# Substitutions in a nanobody modeled against a Curtobacterium DUF3168 protein

The target is a DUF3168 domain-containing protein from Curtobacterium. Its site consists mainly of β-strands and adjoining loops, with both hydrophobic and polar side chains.

Target sequence: MSTTLATSDLTKLRDEITAAITAAGITAVAYLPDRLNPPLALVQPGSPYIEPSKTSRPGAVRWAIHHEVILLVAPGDKRHQTVSLDALIEDSLGALVPFGIDQVAQPYSLQIGQNGPSYFAARIQLTTTR

Starting nanobody (VHH) sequence: QVQLVESGGGLVQSGDSLRLSCTASGRSISGYNMGWYRQAPGKRRELVADITTLDMLGYADSVKGRFTISRDNTKDTVYLQMNSLKPEDTAVYYCNAASNRDSGDYWGKGTQVTVSS

Predicted complex (target, then binder):
């Protein structure tokens, strides 16, 4: 039986991911706010966002739905940022187990827009099959 | 299907600037997180910079402040402005349209950047 996605199903999944992170005590948002107050987690669609899963069969399409959880820590010296980011990653991974963790990419400097502030960040990649 | 073609590499001196371009065909890049990776001889391919569909810009520590990534969705082109180049920036630079899973990323064939002292 193929699974049909509705628009509300994608929003529901994004909200479930966000809620799991929030339940772990981490500020989490599903949409970029006007003001960022690290530490926080930002839940975004992946790239690609949705594709047929490799477990699909003729007449029974299953969907792979990809999300990225971007973790930001407050500015500071490099040692404190590194320790803070490691802790945020550990807590987030614990919360995200149900959502198909693919990997945590190498930490990096994340800049918000061409002229915006930069943060020390990590990216957790998720794939959920529906 | 996305096909990616890099251009703008070359031989330059330490302190010079270069601008790399990556033009996509087959599909619009507006739906993809785009990135630049590099690989020097004997080293792993590493992320240099990426840009999400929401213009969130990621940089490796080694290039932050010197390199700037940007995209022009109307031209299906991603750019890497590389300033204050150093010999350690010498590598093949690859354009990437990111994927989190089974379909795999789309990669260009790369463009060589060589920085002499």
């Amino acid at each position: 039986m193929s699974t049909t996605l509705a628009t509300s199903d994608l929003t529901k999944l994004r909200d479930e991911i966000t809620a799991a992170i929030t339940a772990a005590g981490i500020t989490a948002v599903a949409y970029l706010p006007d003001r960022l107050n690290p530490p926080l987690a930002l839940v975004q669609p992946g790239s690609p966002y949705i594709e047929p899963s490799k477990t699909s069969r003729p007449g029974a399409v299953r969907w792979a739905i990809h999300h990225e959880v971007i973790l930001l820590v407050a500015p500071g010296d490099k040692r404190h940022q590194t320790v803070s980011l490691d802790a945020l990653i550990e807590d987030s991974l614990g919360a995200l187990v149900p959502f198909g963790i693919d990997q945590v990419a190498q930490p990096y400097s994340l800049q918000i827009g061409q002229n915006g502030p930069s943060y020390f960040a990590a990216r957790i990649q998720l794939t959920t099959t529906r | 299907q996305v096909q990616l073609v890099e251009s703008g590499g070359g031989l330059v001196q330490s302190g010079d600037s270069l601008r790399l371009s990556c033009t996509a065909s087959g599909r619009s890049i507006s739906g993809y997180n785009m990135g630049w990776y590099r690989q020097a001889p004997g080293k792993r391919r590493e992320l240099v910079a990426d840009i999400t569909t929401l213009d969130m810009l990621g940089y490796a520590d080694s290039v932050k402040g010197r390199f700037t990534i940007s995209r022009d969705n109307t031209k299906d082109t991603v750019y890497l402005q590389m300033n204050s180049l150093k010999p350690e920036d010498t590598a093949v630079y690859y354009c990437n349209a990111a994927s989190n899973r089974d379909s795999g990323d789309y990669w260009g064939k790369g463009t060589q950047v060589t920085v002499s002292s």

All structures here are computed, so every effect on binding is a prediction rather than a measurement.

Initially, the binder's CDR2 forms backbone hydrogen bonds with target S109, Q111 and G113. Binder M56 rests against target L42, I70, L110 and I112, and binder D50 forms a salt bridge with target R123. Each step modifies the parent sequence, meaning the best design so far. Substituted residues always belong to the binder.

## Step 1: A98->G

In CDR3, A98 makes a backbone hydrogen bond to target S47. The A98->G variant is predicted to bind more avidly than the parent sequence and is carried forward.

G98 only grazes S47, but the backbone of binder S99 gains a hydrogen bond to target Q125. Glycine's flexibility may let the neighboring backbone settle more favorably.

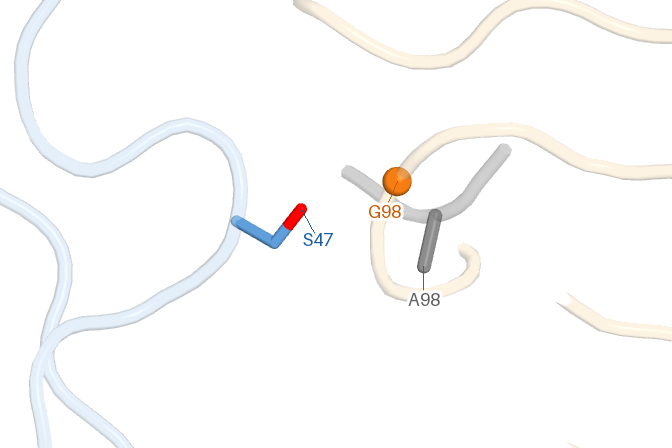
A98->G near target S47, with the old side chain in gray, the new in orange and the target in blue. Here and below, any dashes link polar atoms that lie close in one sampled model; the text follows the consensus of the predictions, so the two can differ.

## Step 2: Y59->G

Y59 in CDR2 pairs its backbone with that of target S109. For this variant, the prediction is that it binds far worse, and the parent sequence stands.

No reliable pose emerges. Although glycine can form the same bond, a side chain may be needed to keep this strand in shape.

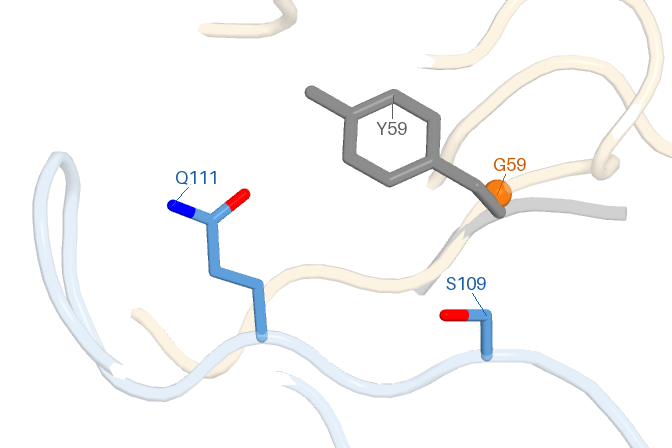
Y59->G with target S109 and Q111.

## Step 3: Y59->W

The same tyrosine, backbone-bonded to target S109, now becomes tryptophan. The modeled result: a worse binder, so tyrosine stays.

W59 keeps the bond and lies against target Q111, while binder D61 gains a hydrogen bond to S109. However, binder L57 loses its packing against target G113, suggesting that the larger ring disturbs the adjacent fit.

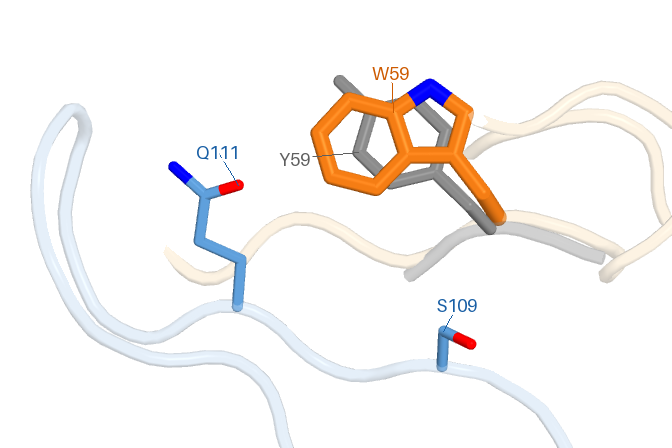
Y59->W with target S109 and Q111.

## Step 4: S103->N

S103 in CDR3 hydrogen-bonds to target E51. The S103->N variant is expected to bind about as well as the parent sequence, which is retained.

N103 has no persistent target contact, so the serine's hydrogen bond appears to contribute little.

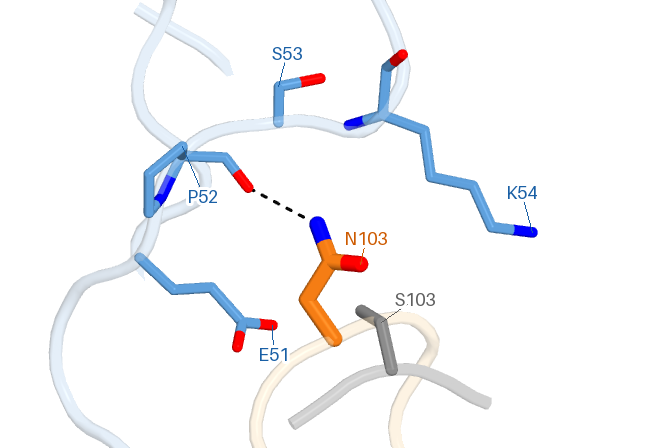
S103->N with target E51, P52, S53 and K54.

## Step 5: D55->S/S99->H/N100->T

D55 in CDR2 shares a backbone hydrogen bond with target G113. In CDR3, S99 hydrogen-bonds to target S47 and Q125, and N100 brushes target Q103 and Q125. Here the prediction is weaker binding, and the set is discarded.

S55 preserves the G113 bond, but H99 and T100 only skim target S47 and P48, respectively. Packing also disappears between binder M56 and target I112, and between binder R101 and target H66. Losing the serine's bonds is a plausible cause, though no substitution is isolated.

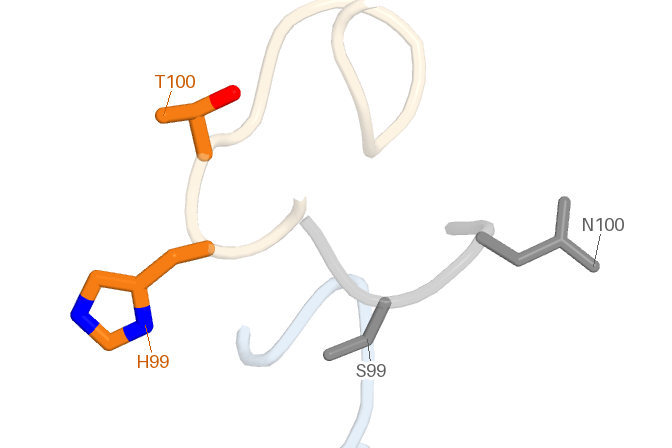
S99->H/N100->T, with the old binder superimposed on the new pose and no target residue near enough to draw.

## Step 6: D50->E/D55->N/R101->H

In CDR2, D50 pairs with target R123, and D55 with the backbone of target G113. R101 in CDR3 lies against target H66 and Q125, hydrogen-bonds to target H67 and T127, and forms a salt bridge with target D102. The computed outcome: a worse binder, leaving the parent sequence unchanged.

E50 and N55 preserve their predecessors' interactions, whereas H101 contacts only target P48. Histidine's shorter reach and largely neutral state may explain the decline, but the other substitutions could contribute.

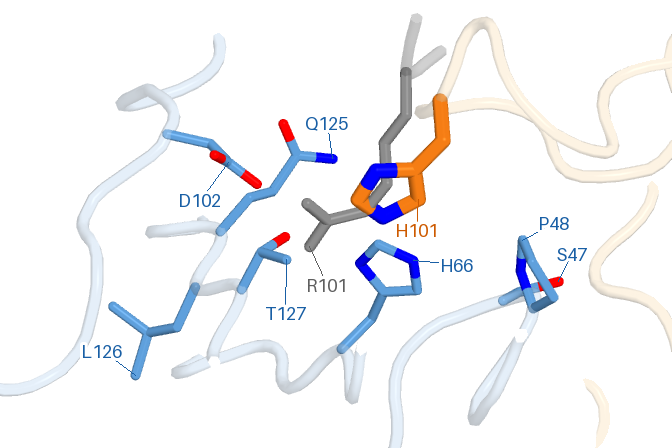
R101->H with target residues including P48, H66, D102, Q125 and T127.

## Step 7: L57->I

L57 in CDR2 pairs with the backbone of target Q111 and packs against target Q111, G113 and Q114. The L57->I variant is predicted to bind far less avidly than the parent sequence and is dropped.

The binder cannot be placed with confidence, so contacts offer no explanation. Moving the branch point next to the backbone may crowd the paired strands.

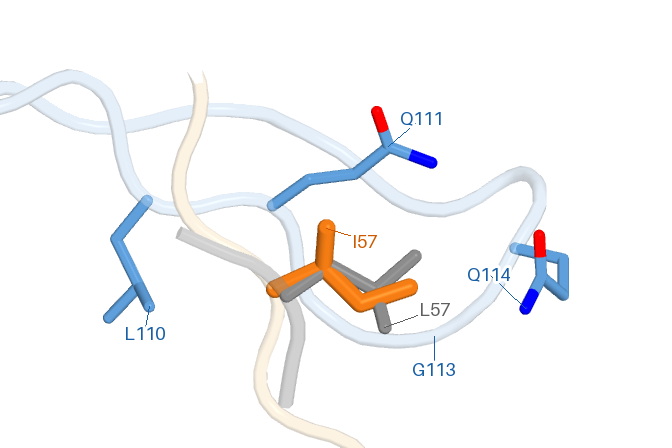
L57->I with target L110, Q111, G113 and Q114.

## Step 8: S103->G

S103, the hydrogen-bond partner of target E51, now loses its side chain. For this variant, modeling indicates worse binding, and serine remains.

G103 scarcely reaches E51, and binder S99 loses its backbone bond to target Q125. Since asparagine gives up the E51 bond without evident cost, added loop flexibility is the likelier cause.

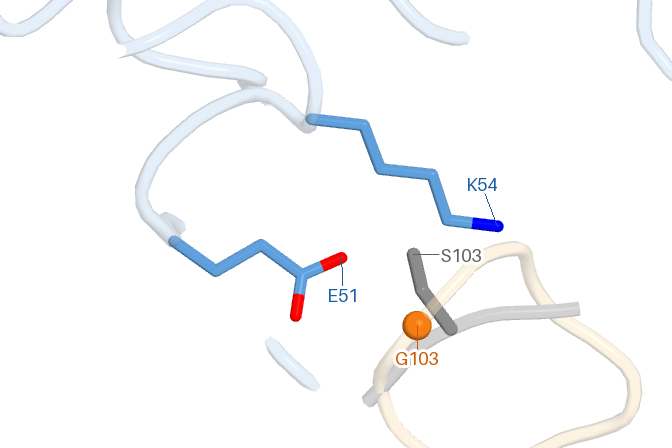
S103->G with target E51 and K54.

## Step 9: Y32->W/D55->N/D102->S

Y32 in CDR1 and binder D102 in CDR3 make marginal contact with target S47 and K54, respectively, while D55 bonds to the backbone of target G113. The predicted result: a better binder, which becomes the parent sequence.

W32 packs against target P48, N55 keeps the backbone bond, and S102 has no stable contact. An indole suits proline's nonpolar ring, and shedding two negative charges may help near the site's acidic residues. These contributions cannot be separated.

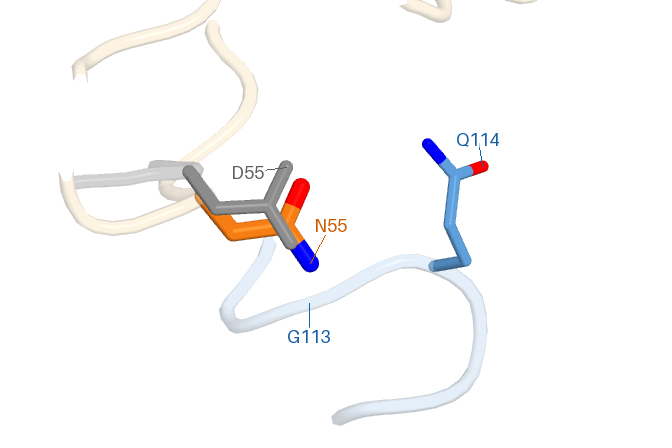
D55->N with target G113 and Q114.

## Step 10: L54->N

L54 in CDR2 lightly touches target Q44. The L54->N variant is expected to bind more avidly than the parent sequence and replaces it.

N54 hydrogen-bonds to Q44, and binder S99 gains a hydrogen bond to target E68. An amide probably complements glutamine better than leucine's hydrocarbon does.

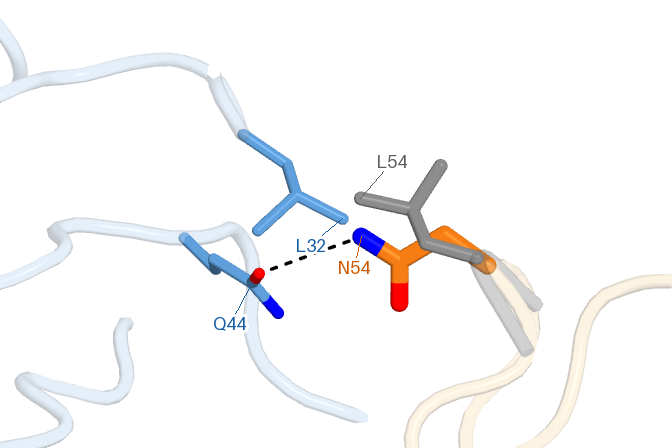
L54->N with target L32 and Q44.

## Step 11: N33->S/G58->A/G104->S

N33 in CDR1 rests on target S47 and makes a backbone hydrogen bond to it. G58 in CDR2 skims target Y108, S109 and L110, and G104 in CDR3 skims target P48 and E51. The prediction for this combination is poorer binding, and it is not kept.

S33 retains the bond but not the packing, while A58 meets target Y108 and S104 meets P48. Binder S99 and N100 lose hydrogen bonds to target E68 and Q103, respectively. These losses may outweigh the new packing, but the responsible substitution is unclear.

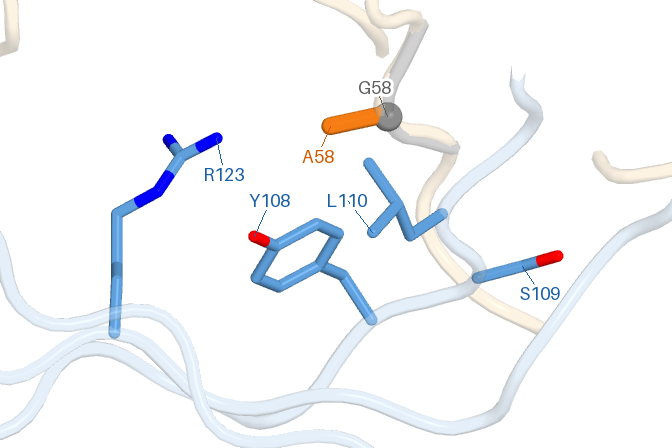
G58->A with target Y108, S109, L110 and R123.

## Step 12: R101->P/G104->S/D105->N

Within CDR3, R101 now lies against target H66 and Q125, G104 grazes target P48 and E51, and D105 grazes target S47. The modeled outcome: a better binder, with all three substitutions carried forward.

P101 packs against target D102, Q103 and Q125, S104 hydrogen-bonds to E51 through both backbone and side chain, and N105 makes no lasting contact. Binder W32 gains packing on S47. Binder N100 exchanges its Q103 bond for one to the backbone of target H67 and packs against Q125, while binder S99 loses its bond to target E68. Proline may stiffen the loop as serine tethers it, although neither is tested alone.

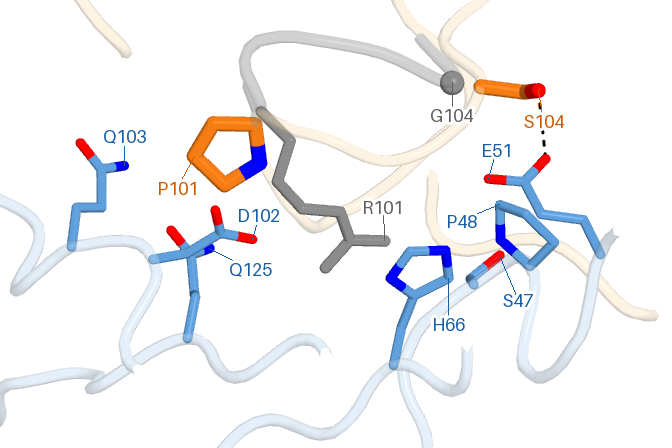
R101->P/G104->S with target residues including E51, H66, D102, Q103 and Q125.

## Step 13: S99->E

S99 nestles against target S47, hydrogen-bonding to its backbone and to target Q125. The S99->E variant is predicted to bind less avidly than the parent sequence and is set aside.

E99 gives up these contacts and forms a salt bridge with target R123, but sits near the negatively charged target E68. Binder N100 trades its bonds to the target H67 and L126 backbones for one to target D102, against which binder P101 no longer packs. Binder M56 gains contact with target I70. Repulsion and loop rearrangement probably outweigh the gains.

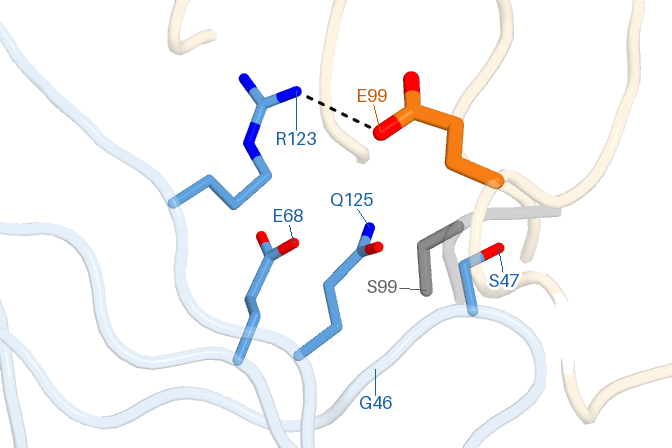
S99->E with target G46, S47, E68, R123 and Q125.

## Step 14: Y59->I/G98->L/P101->I

Y59 pairs with the backbone of target S109, G98 brushes target S47, and P101 rests on target D102, Q103 and Q125. For this variant, the computed binding is far worse, and the parent sequence stands.

No dependable pose is obtained. Other steps favor tyrosine at 59 and glycine at 98, so both CDR2 and CDR3 may be disrupted.

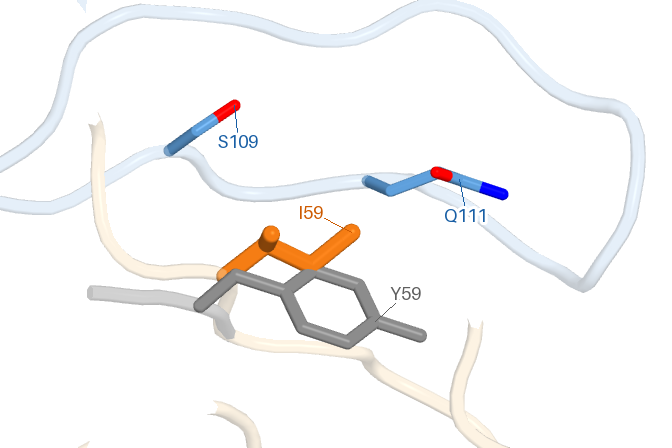
Y59->I with target S109 and Q111.

## Step 15: P101->K

P101, packed against target D102, Q103 and Q125, is now replaced alone. The predicted result: a worse binder, so proline stays.

K101 packs only against D102, without a salt bridge. Binder D61 gains a salt bridge with target K78, and binder S102 reaches target P48 and E51. However, binder W32 loses its packing on target S47, and binder S99 loses its side-chain bond to S47 and backbone bond to Q125. Proline thus appears to organize the surrounding loop.

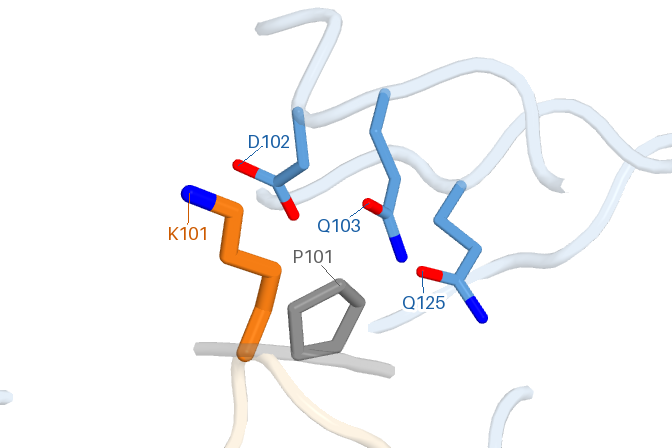
P101->K with target D102, Q103 and Q125.

## The final design and what the target favors

The best design, from step 12, carries Y32->W/L54->N/D55->N/A98->G/R101->P/D102->S/G104->S/D105->N. It is predicted to bind far better than the starting nanobody, with a confidently modeled interface.

Final sequence: QVQLVESGGGLVQSGDSLRLSCTASGRSISGWNMGWYRQAPGKRRELVADITTNNMLGYADSVKGRFTISRDNTKDTVYLQMNSLKPEDTAVYYCNAGSNPSSSNYWGKGTQVTVSS

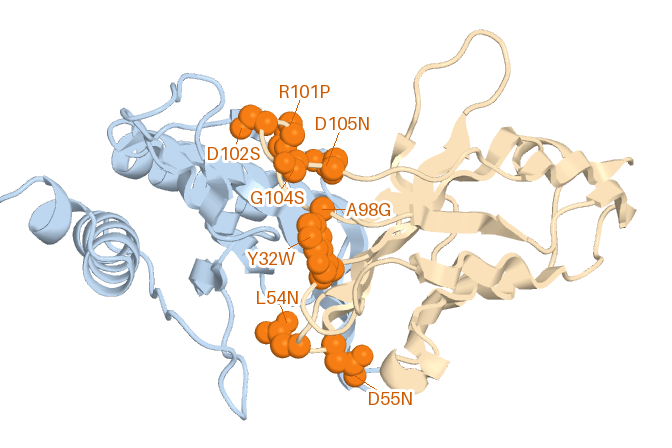
The final complex, with the target in pale blue, the binder in pale orange and side chains that differ from the start as orange spheres.

In the binder's CDR2, the predictions favor backbone pairing of positions 55, 57 and 59 with target G113, Q111 and S109, supported by leucine at 57 and tyrosine at 59. Asparagine at 54 suits target Q44. The best design also retains an acid at 50 facing target R123 and hydrophobic M56 against target L32, L42 and L110, though neither is tested separately.

In CDR3, the predictions favor glycine at 98, a small hydrogen-bonding serine at 99 beside target S47, and rigid proline at 101. Serine at 104 near target E51 and CDR1 tryptophan at 32 on target P48 are supported only in combinations.

The models disfavor isoleucine at 57, glycine or tryptophan at 59, glutamate at 99, lysine at 101 and glycine at 103. Overall, they favor preserving the backbone hydrogen bonds and loop shape over adding salt bridges that disturb them.